The target is a DinB family protein from Chitinophaga.

Target sequence: MTTTTLIAEIRTSTDELLDAISLFTHEQLNQVPFAGSWTPGQVAQHLLKSESGIPQLFEGNTAPANREPDALVPVIHSIFLDFTTKMQSPDFILPDEEPKNGEALRQQLKQNREHILQLISTRDLTRHLTDFAFPELGELTGFEWMKFMISHAKRHTHQMKNMLPHFNSVSK

Starting minibinder: MRTLRESLRALLEFLERSGKRGAIMAVYIFGMALSQDPNVSEETKEKYKEIFRGSIESIIAALREELR

Modelled complex:
């Protein structure tokens, strides 16, 4: 696993996420596709909030991992890339109810992803980022944080794409 | 949620009924939002950063104690 390969994965993930947001009209972006679901805009806002704190971790404290720098990637993938498992979202962490602007969300996500790419290009990604530990998993390396970000975005991109048929159904 | 204490109670209630994957994600999102909140003191941010390092079981226990 190399930084060059990782940068390519992040760029692909970014394109796929931004393209998925663009699948929705402004109205659809702010419409619940079926009972109990977030709107596509709320899903995109959730991703923005979850990713916006990551640059701070790279700018903070680090330490040698004393383990394989990708050791937790299989666990990270098992959490996010098993699309058969529902993931509950409690009310207290839902995106706000304000209507979302798709172009604004795309630009904010893109800018944050570009900031992250700048940070990782000059850093040793084998080190732990010590300012945050995942429950159960502990401190992640920079590589593992990027795999987390990519996997989390892939799950929600899949979620958004599954919303689209609910808006495109023939109705009376 | 209006207050930190109300938000922590909502987190605790979710963790008590969720599966492990959902619980890990809920703690991550909550902790990340807390770390970025300018209205929360650095002492409080550090306190919950330490609590959230644990297992889901230990986090539930710590939150029950905090909210007693």
């Amino acid at each position: 696993m190399t930084t060059t390969t990782l940068i390519a994965e992040i760029r692909t993930s970014t394109d796929e996420l931004l393209d998925a947001i663009s699948l929705f009209t402004h109205e659809q972006l702010n419409q619940v596709p079926f009972a109990g679901s977030w709107t596509p805009g709320q899903v995109a806002q959730h991703l923005l909030k979850s990713e916006s704190g990551i640059p701070q971790l790279f700018e903070g404290n680090t330490a040698p991992a004393n383990r394989e720098p990708d050791a937790l990637v299989p666990v990270i993938h098992s959490i996010f890339l098993d699309f058969t498992t529902k993931m509950q979202s409690p009310d207290f962490i839902l995106p706000d109810e304000e209507p979302k602007n798709g172009e604004a969300l795309r630009q904010q996500l893109k800018q944050n992803r570009e900031h992250i790419l700048q940070l990782i290009s000059t850093r040793d990604l084998t080190r732990h980022l010590t300012d945050f530990a995942f429950p159960e998993l502990g401190e992640l390396t920079g590589f593992e944080w990027m795999k987390f970000m990519i996997s989390h975005a892939k799950r929600h991109t899949h979620q958004m794409k599954n919303m689209l048929p609910h808006f495109n159904s023939v109705s009376k | 949620m209006r207050t930190l204490r109300e938000s922590l109670r909502a987190l605790l209630e979710f963790l008590e009924r969720s599966g492990k994957r959902g619980a890990i994600m809920a703690v991550y999102i909550f902790g990340m939002a807390l770390s970025q909140d300018p209205n929360v003191s650095e002492e409080t941010k550090e306190k919950y950063k330490e609590i959230f390092r644990g297992s889901i079981e230990s986090i539930i226990a710590a939150l029950r104690e905090e909210l007693r």

All structures and binding outcomes here are computed predictions, and none has been measured.

## Round 1

Q: Imagine swapping the binder's serine 7 to alanine and isoleucine 29 to glutamate. Ser7 has no steady partner, while Ile29, on helix 2, touches target His46, Ser50 and Ile93. How does affinity compare?

A: Predicted affinity is higher, making this the current lead. Ala7 meets target Phe92, and Glu29 hydrogen-bonds to target His46, His152 and His156. A carboxylate plausibly suits these histidines, though either swap may contribute.

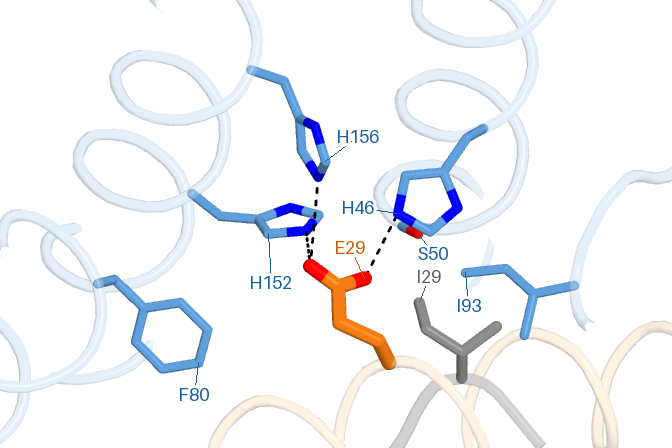
Isoleucine 29 to glutamate near His46, His152 and His156, with the old side chain gray, the new orange and target residues blue. Each close-up shows one of several predicted models, with close polar atoms joined by dashes; the description keeps to bonds found in a majority of the models.

## Round 2

Q: Do glutamate 29 to tryptophan and isoleucine 59 to valine tighten or loosen the grip? Glu29 holds the target histidines, and Ile59 grazes target Pro135.

A: They loosen the predicted grip greatly and are dropped. Trp29 lies against target His46, Met87, Pro90 and Ile93, while Val59 loses touch. Bulk seems a poor substitute for the hydrogen bonds.

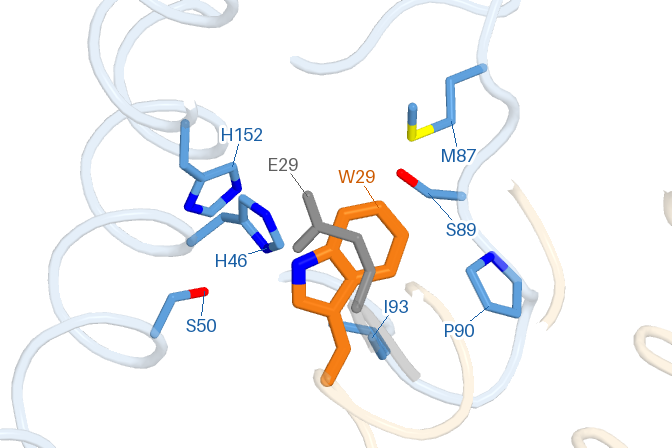
Glutamate 29 to tryptophan near target His46, Met87 and Ile93.

## Round 3

Q: What do arginine 17 to asparagine, glycine 22 to serine and isoleucine 24 to tryptophan mean for engagement? Arg17 hydrogen-bonds to target Gln88, Gly22 brushes target Thr85, and Ile24 touches target Ile79 and Glu136.

A: Predicted engagement is weaker, so the current lead stays. Asn17 loses the bond, although Ser22 and Trp24 bond to the target backbone and Trp24 reaches target Phe134, Leu137 and Phe148. These contacts do not readily explain the decline.

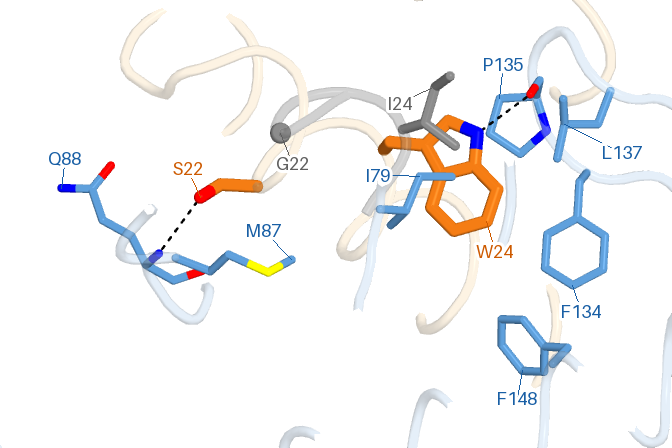
Isoleucine 24 to tryptophan and glycine 22 to serine near target Gln88 and Phe134.

## Round 4

Q: How do lysine 20 to proline, arginine 21 to phenylalanine and isoleucine 24 to leucine alter recognition? Lys20 and Arg21 form salt bridges with target Glu136 and Asp82 respectively, and Ile24 touches target Ile79.

A: Modelled recognition worsens sharply, and the swaps are dropped. Both bridges vanish, Phe21 rests on target Ile79, Leu24 meets target Phe134 and Leu137, and the binder shifts. Lost charge pairing may be responsible, and proline may disturb helix 2.

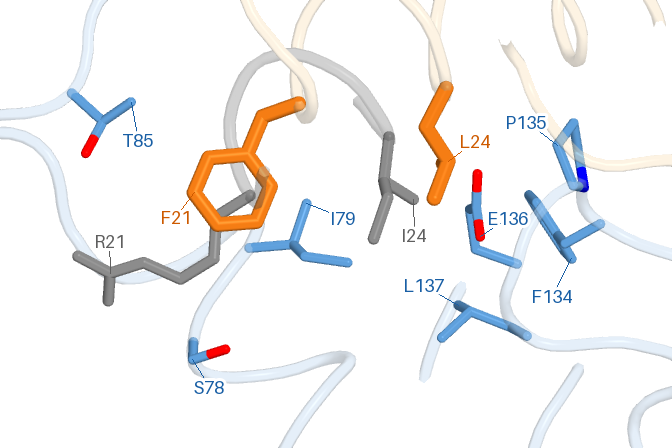
Arginine 21 to phenylalanine and isoleucine 24 to leucine near target Ile79 and Phe134.

## Round 5

Q: Imagine arginine 21 to tyrosine with alanine 33 to methionine. Arg21 pairs with target Asp82, and Ala33 touches target Ile93. How does affinity compare?

A: Predicted affinity is lower, and neither swap is kept. Tyr21 contacts target Val75 and Ile79, and Met33 adds target Phe92. This packing probably fails to repay the salt bridges lost at binder positions 20 and 21.

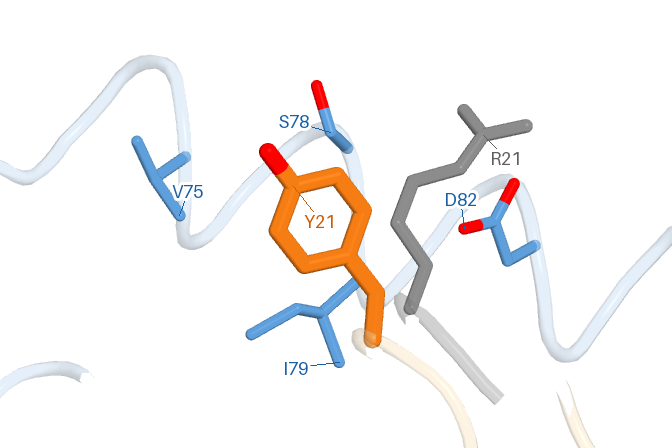
Arginine 21 to tyrosine near target Val75, Ile79 and Asp82.

## Round 6

Q: Do glycine 22 to glutamate and glutamate 29 to serine tighten or loosen the grip? Gly22 skims target Thr85, and Glu29 bonds to the target histidines.

A: They loosen the computed grip and are discarded. Glu22 still only skims Thr85, and Ser29 scarcely reaches target His46. Serine looks too short to span the histidines.

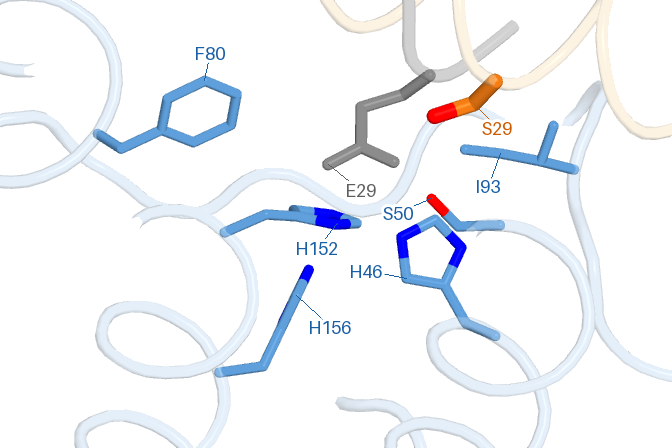
Glutamate 29 to serine near target His46, His152 and His156.

## Round 7

Q: What follows for engagement from alanine 7 to serine and methionine 25 to aspartate? Ala7 touches target Phe92, and Met25 nestles among target Ile79, Phe80, Met87 and Arg155.

A: Weaker engagement is predicted, so the current lead stands. Ser7 only grazes Phe92, and Asp25 keeps just Phe80 and Met87. A short, charged side chain likely sits poorly in this largely oily patch.

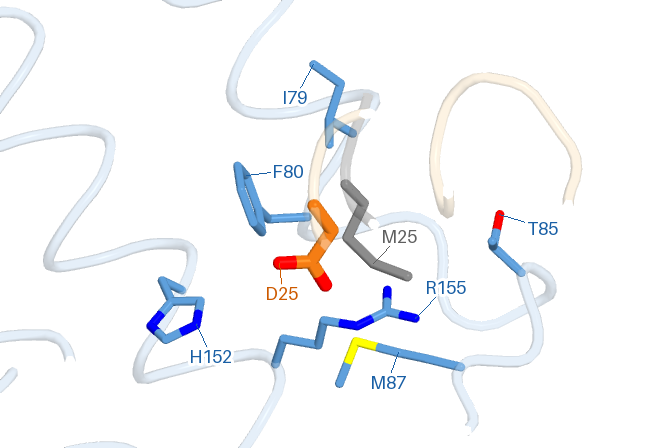
Methionine 25 to aspartate near target Ile79, Phe80 and Met87.

## Round 8

Q: How do isoleucine 24 to phenylalanine and glutamine 36 to arginine alter recognition? Ile24 touches target Ile79 and Glu136, and Gln36 bonds to the backbone of target Lys49.

A: Predicted recognition is far worse, and both are dropped. Phe24 reaches target Phe80, Phe134 and Leu137, while Arg36 bonds to the backbone of target Ser52. The larger side chains may unsettle helix 2, but the contacts give no clear cause.

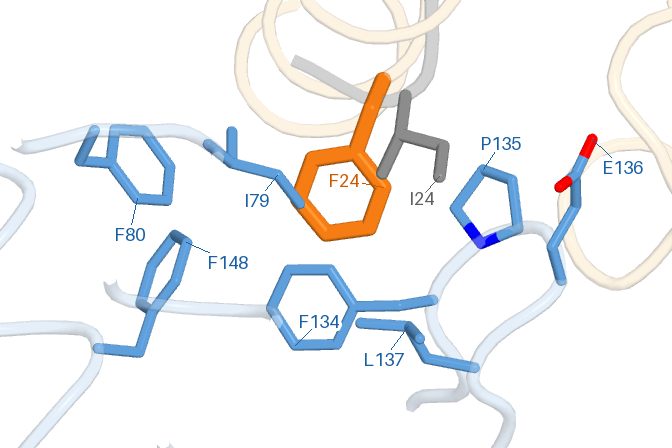
Isoleucine 24 to phenylalanine near target Phe80, Phe134 and Leu137.

## Round 9

Q: Imagine phenylalanine 14 to tyrosine with glycine 22 to alanine. Phe14, on helix 1, leans on target Met87, and Gly22 brushes target Thr85. How does affinity compare?

A: Expected affinity is comparable, and the current lead stays. Tyr14 grazes Met87, and Ala22 has no steady partner. Both positions seem to tolerate these small additions.

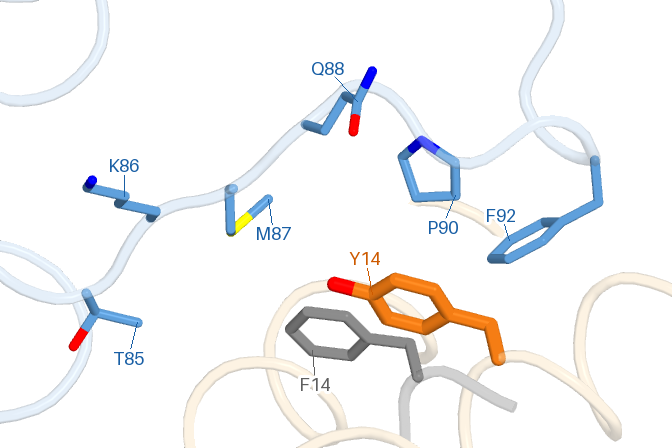
Phenylalanine 14 to tyrosine near target Met87 and Phe92.

## Round 10

Q: Do glutamate 29 to glutamine and isoleucine 56 to valine tighten or loosen the grip? Glu29 bonds to the target histidines, and Ile56, on helix 4, makes a backbone hydrogen bond to target Glu136.

A: The modelled grip is much looser, so neither is kept. Val56 preserves its bond, but Gln29 bonds only to target His46. Since glutamine matches glutamate in size, the carboxylate itself probably matters.

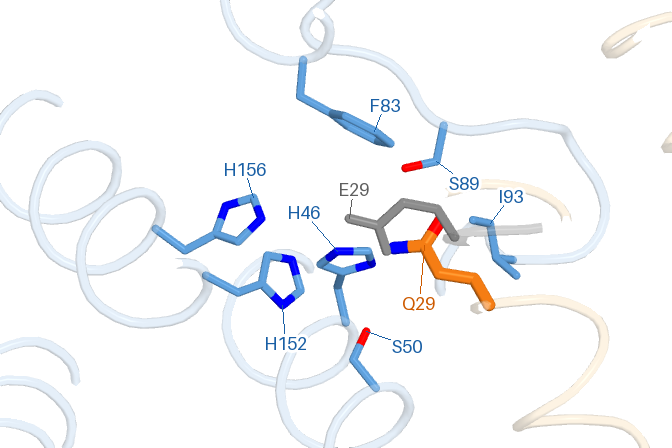
Glutamate 29 to glutamine near target His46, His152 and His156.

## Round 11

Q: What do alanine 7 to isoleucine and tyrosine 28 to phenylalanine mean for engagement? Ala7 touches target Phe92, and Tyr28 sits among target Phe80, Phe132, Phe134 and Phe148.

A: Predicted engagement is about the same, leaving the current lead in place. Ile7 adds target Leu94, and Phe28 remains in the aromatic pocket, suggesting that the hydroxyl is dispensable.

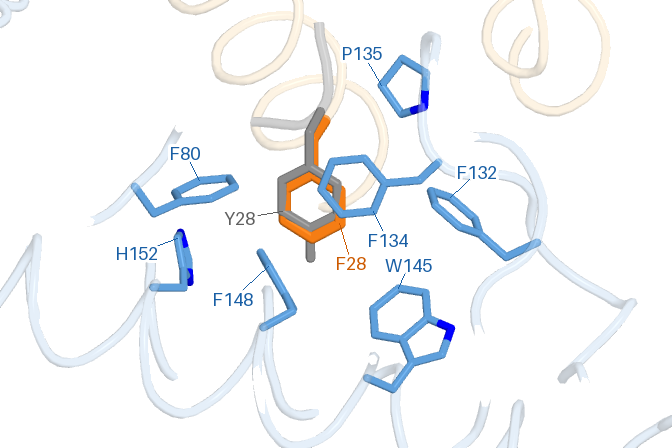
Tyrosine 28 to phenylalanine near target Phe132, Phe134 and Trp145.

## Round 12

Q: How do arginine 2 to methionine, tyrosine 28 to tryptophan and methionine 32 to tyrosine alter recognition? Arg2 pairs with target Asp91, Tyr28 occupies the aromatic pocket, and Met32 touches target Ser50 and Phe132.

A: Computed recognition worsens greatly, and all are discarded. Met2 loses the salt bridge, Trp28 extends to target Ser50 and His152, and Tyr32 leaves Phe132 for target Lys49 and Gly53. Enlarging residues one helical turn apart may crowd the pocket.

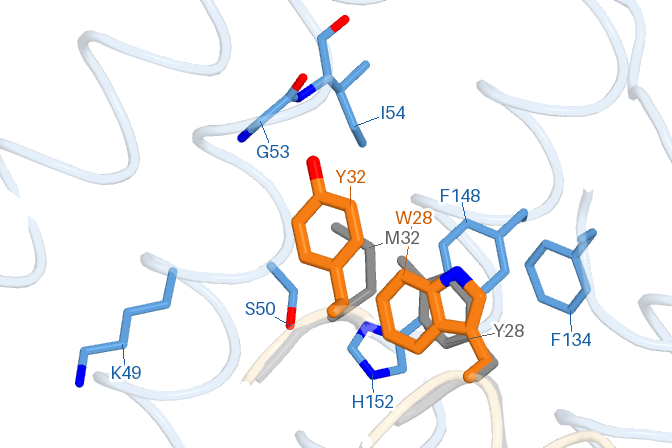
Tyrosine 28 to tryptophan and methionine 32 to tyrosine near target Ser50 and Gly53.

## Round 13

Q: Imagine tyrosine 28 to phenylalanine with serine 35 to asparagine. Tyr28 lies among the target phenylalanines, and Ser35 has no steady partner. How does affinity compare?

A: Predicted affinity is higher, and this becomes the current lead. Phe28 keeps those neighbours and adds target His152, while Asn35 makes no lasting contact. Phe28 also appears in the neutral round 11, so the source of the gain is unclear.

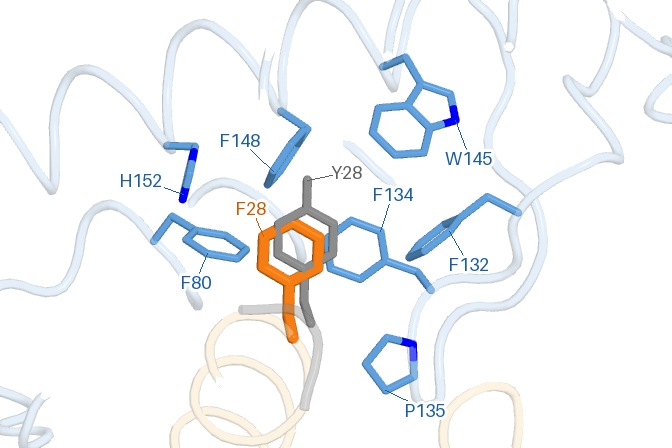
Tyrosine 28 to phenylalanine near target Phe80, Phe148 and His152.

## Round 14

Q: Do glycine 22 to alanine, phenylalanine 28 to glutamine and alanine 33 to serine tighten or loosen the grip? Gly22 skims target Thr85, Phe28 fills the aromatic pocket, and Ala33 touches target Pro90 and Ile93.

A: They tighten the predicted grip, and all join the current lead. Gln28 lies against target Phe80, Phe134, Pro135 and Phe148, while Ala22 and Ser33 make only glancing contacts. Binder Ala10, Leu11 and Phe14 settle onto target Phe92, so better overall seating may explain the joint gain.

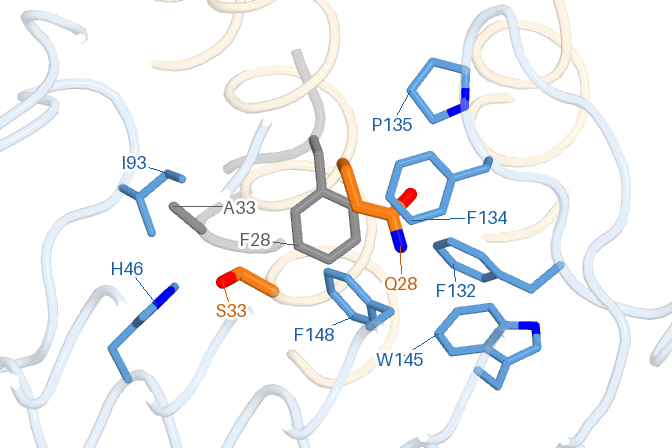
Phenylalanine 28 to glutamine and alanine 33 to serine near target Ile93 and Phe134.

## Round 15

Q: What follows for engagement from phenylalanine 14 to tyrosine and serine 33 to isoleucine? Phe14 touches target Met87 and Phe92, and Ser33 brushes target His46, Lys49, Ser50 and Ile93.

A: Essentially no change is predicted, and neither is adopted. Tyr14 keeps its partners, and Ile33 sits more snugly. Losing the salt bridge between binder Asp37 and target Lys49 may offset that packing.

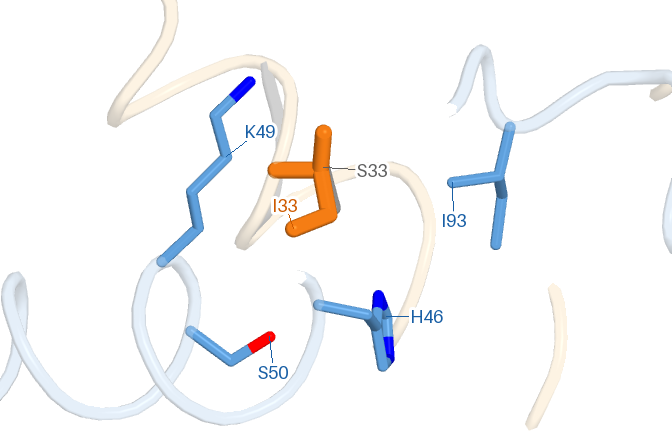
Serine 33 to isoleucine near target His46, Lys49 and Ile93.

## Round 16

Q: How do arginine 2 to lysine and arginine 21 to glutamine alter recognition? Arg2 bonds to the backbone of target Asp91, while Arg21 bonds to target Ser78 and touches target Ile79.

A: Modelled recognition worsens, so both arginines stay. Lys2 touches Asp91 without the bond, and Gln21 keeps its partners. The missing bond, or less positive charge near target Asp82, may be the cost.

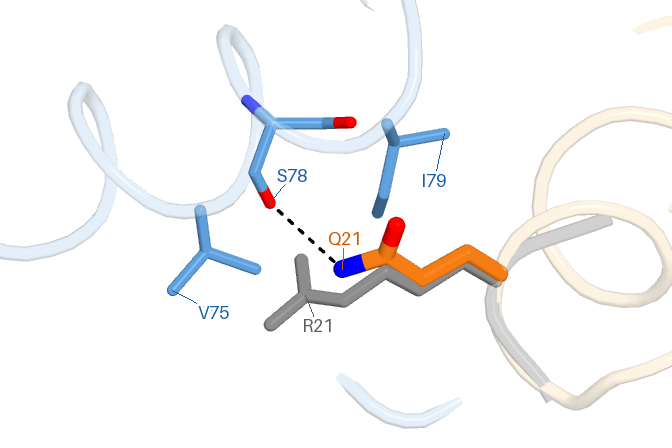
Arginine 21 to glutamine near target Ser78 and Ile79.

## Round 17

Q: Imagine alanine 26 to valine, glutamine 28 to asparagine and asparagine 35 to aspartate. Ala26 touches target Phe92, Gln28 spans the aromatic pocket, and Asn35 now meets target Phe132. How does affinity compare?

A: Expected affinity is lower, and the current lead holds. Val26 keeps Phe92, but Asn28 retains only target Phe134, and Asp35 hardly reaches Phe132. Shorter reach into the pocket is a plausible contributor.

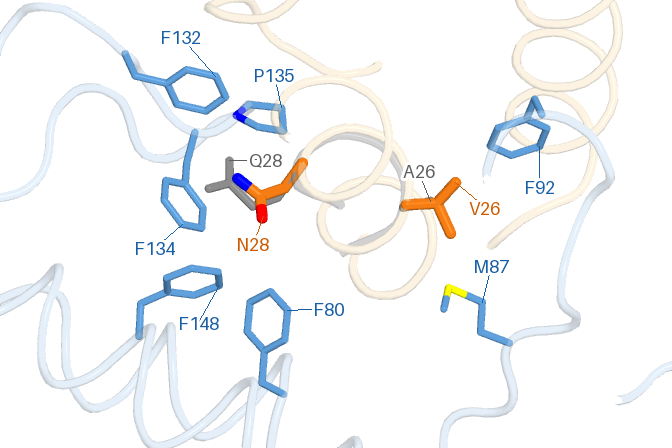
Glutamine 28 to asparagine and alanine 26 to valine near target Phe92 and Phe134.

## Round 18

Q: Do leucine 11 to phenylalanine and glutamate 29 to leucine tighten or loosen the grip? Leu11 rests on target Phe92, and Glu29 bonds to the target histidines.

A: They loosen the predicted grip and are dropped. Phe11 keeps Phe92, while Leu29 contacts target Phe80, Met87, Phe148 and His152. Again, nonpolar contact apparently cannot replace the hydrogen bonds.

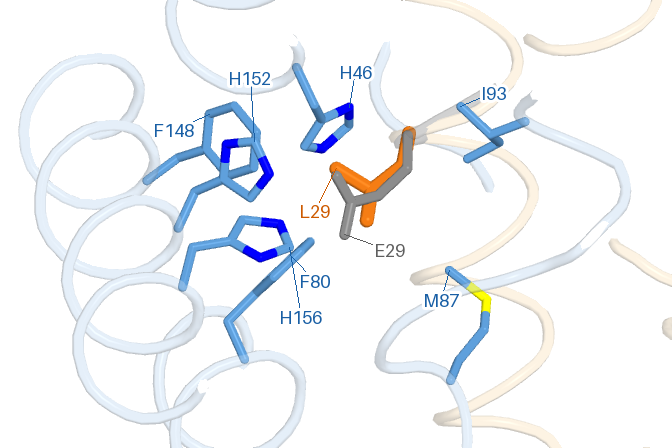
Glutamate 29 to leucine near target His46, Phe80 and His152.

## Round 19

Q: What do methionine 32 to glutamine and aspartate 37 to tyrosine mean for engagement? Met32 touches target Ser50, Ile54, Phe132, Trp145 and Phe148, and Asp37, in a loop, pairs with target Lys49.

A: Computed engagement is weaker, and neither is kept. Gln32 hydrogen-bonds to Ser50 but leaves its hydrophobic neighbours, while Tyr37 trades the salt bridge for a bond to the backbone of target Phe92. The new bonds probably do not cover those losses.

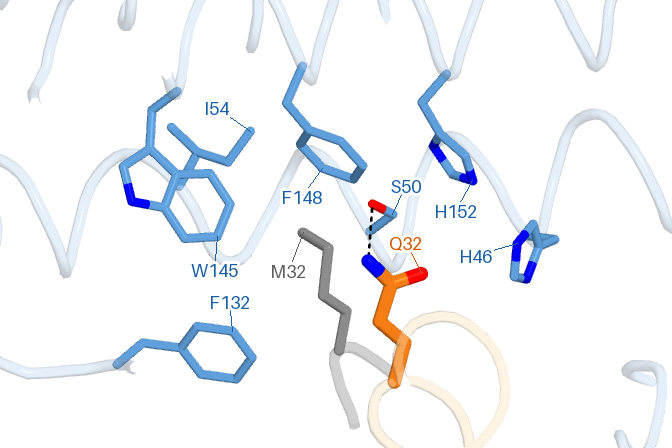
Methionine 32 to glutamine near target Ser50, Phe132 and Trp145.

## What the predictions favor

The best design comes from round 14 and is predicted to bind far better than the start. Its changed residues are Ala7, Ala22, Gln28, Glu29, Ser33 and Asn35.

Final sequence: MRTLREALRALLEFLERSGKRAAIMAVQEFGMSLNQDPNVSEETKEKYKEIFRGSIESIIAALREELR

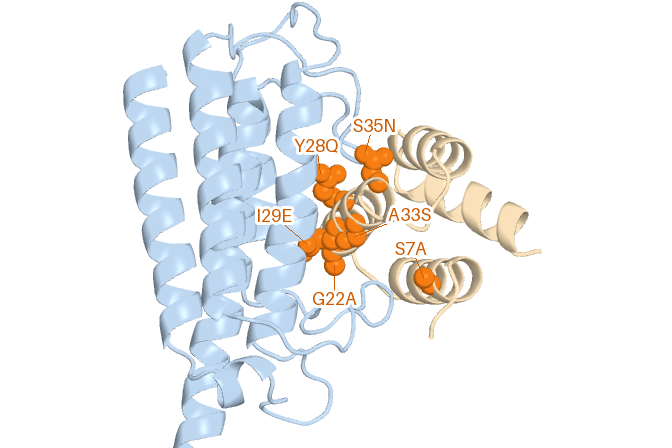
The final complex, with the target pale blue, the binder pale orange and side chains that differ from the start as orange spheres.

The predictions favor an interface carried by binder helix 2, most clearly with glutamate at position 29 facing target His46, His152 and His156. Around it, they favor methionines at 25 and 32 for the hydrophobic patches, and isoleucine at 24. Position 28 seems to need reach into the aromatic pocket more than a ring, since glutamine serves there.

Farther out, they favor nonpolar helix 1 residues against target Phe92, along with complementary charges: binder Arg2 near target Asp91, binder Lys20 at target Glu136, binder Arg21 near target Ser78 and Asp82, and binder Asp37 at target Lys49.

Designs fare worse in the predictions when they replace Glu29 or Arg21, put leucine or an aromatic at 24, aspartate at 25, tryptophan or asparagine at 28, or tyrosine or glutamine at 32. Because every round combines swaps, each of these preferences remains an inference.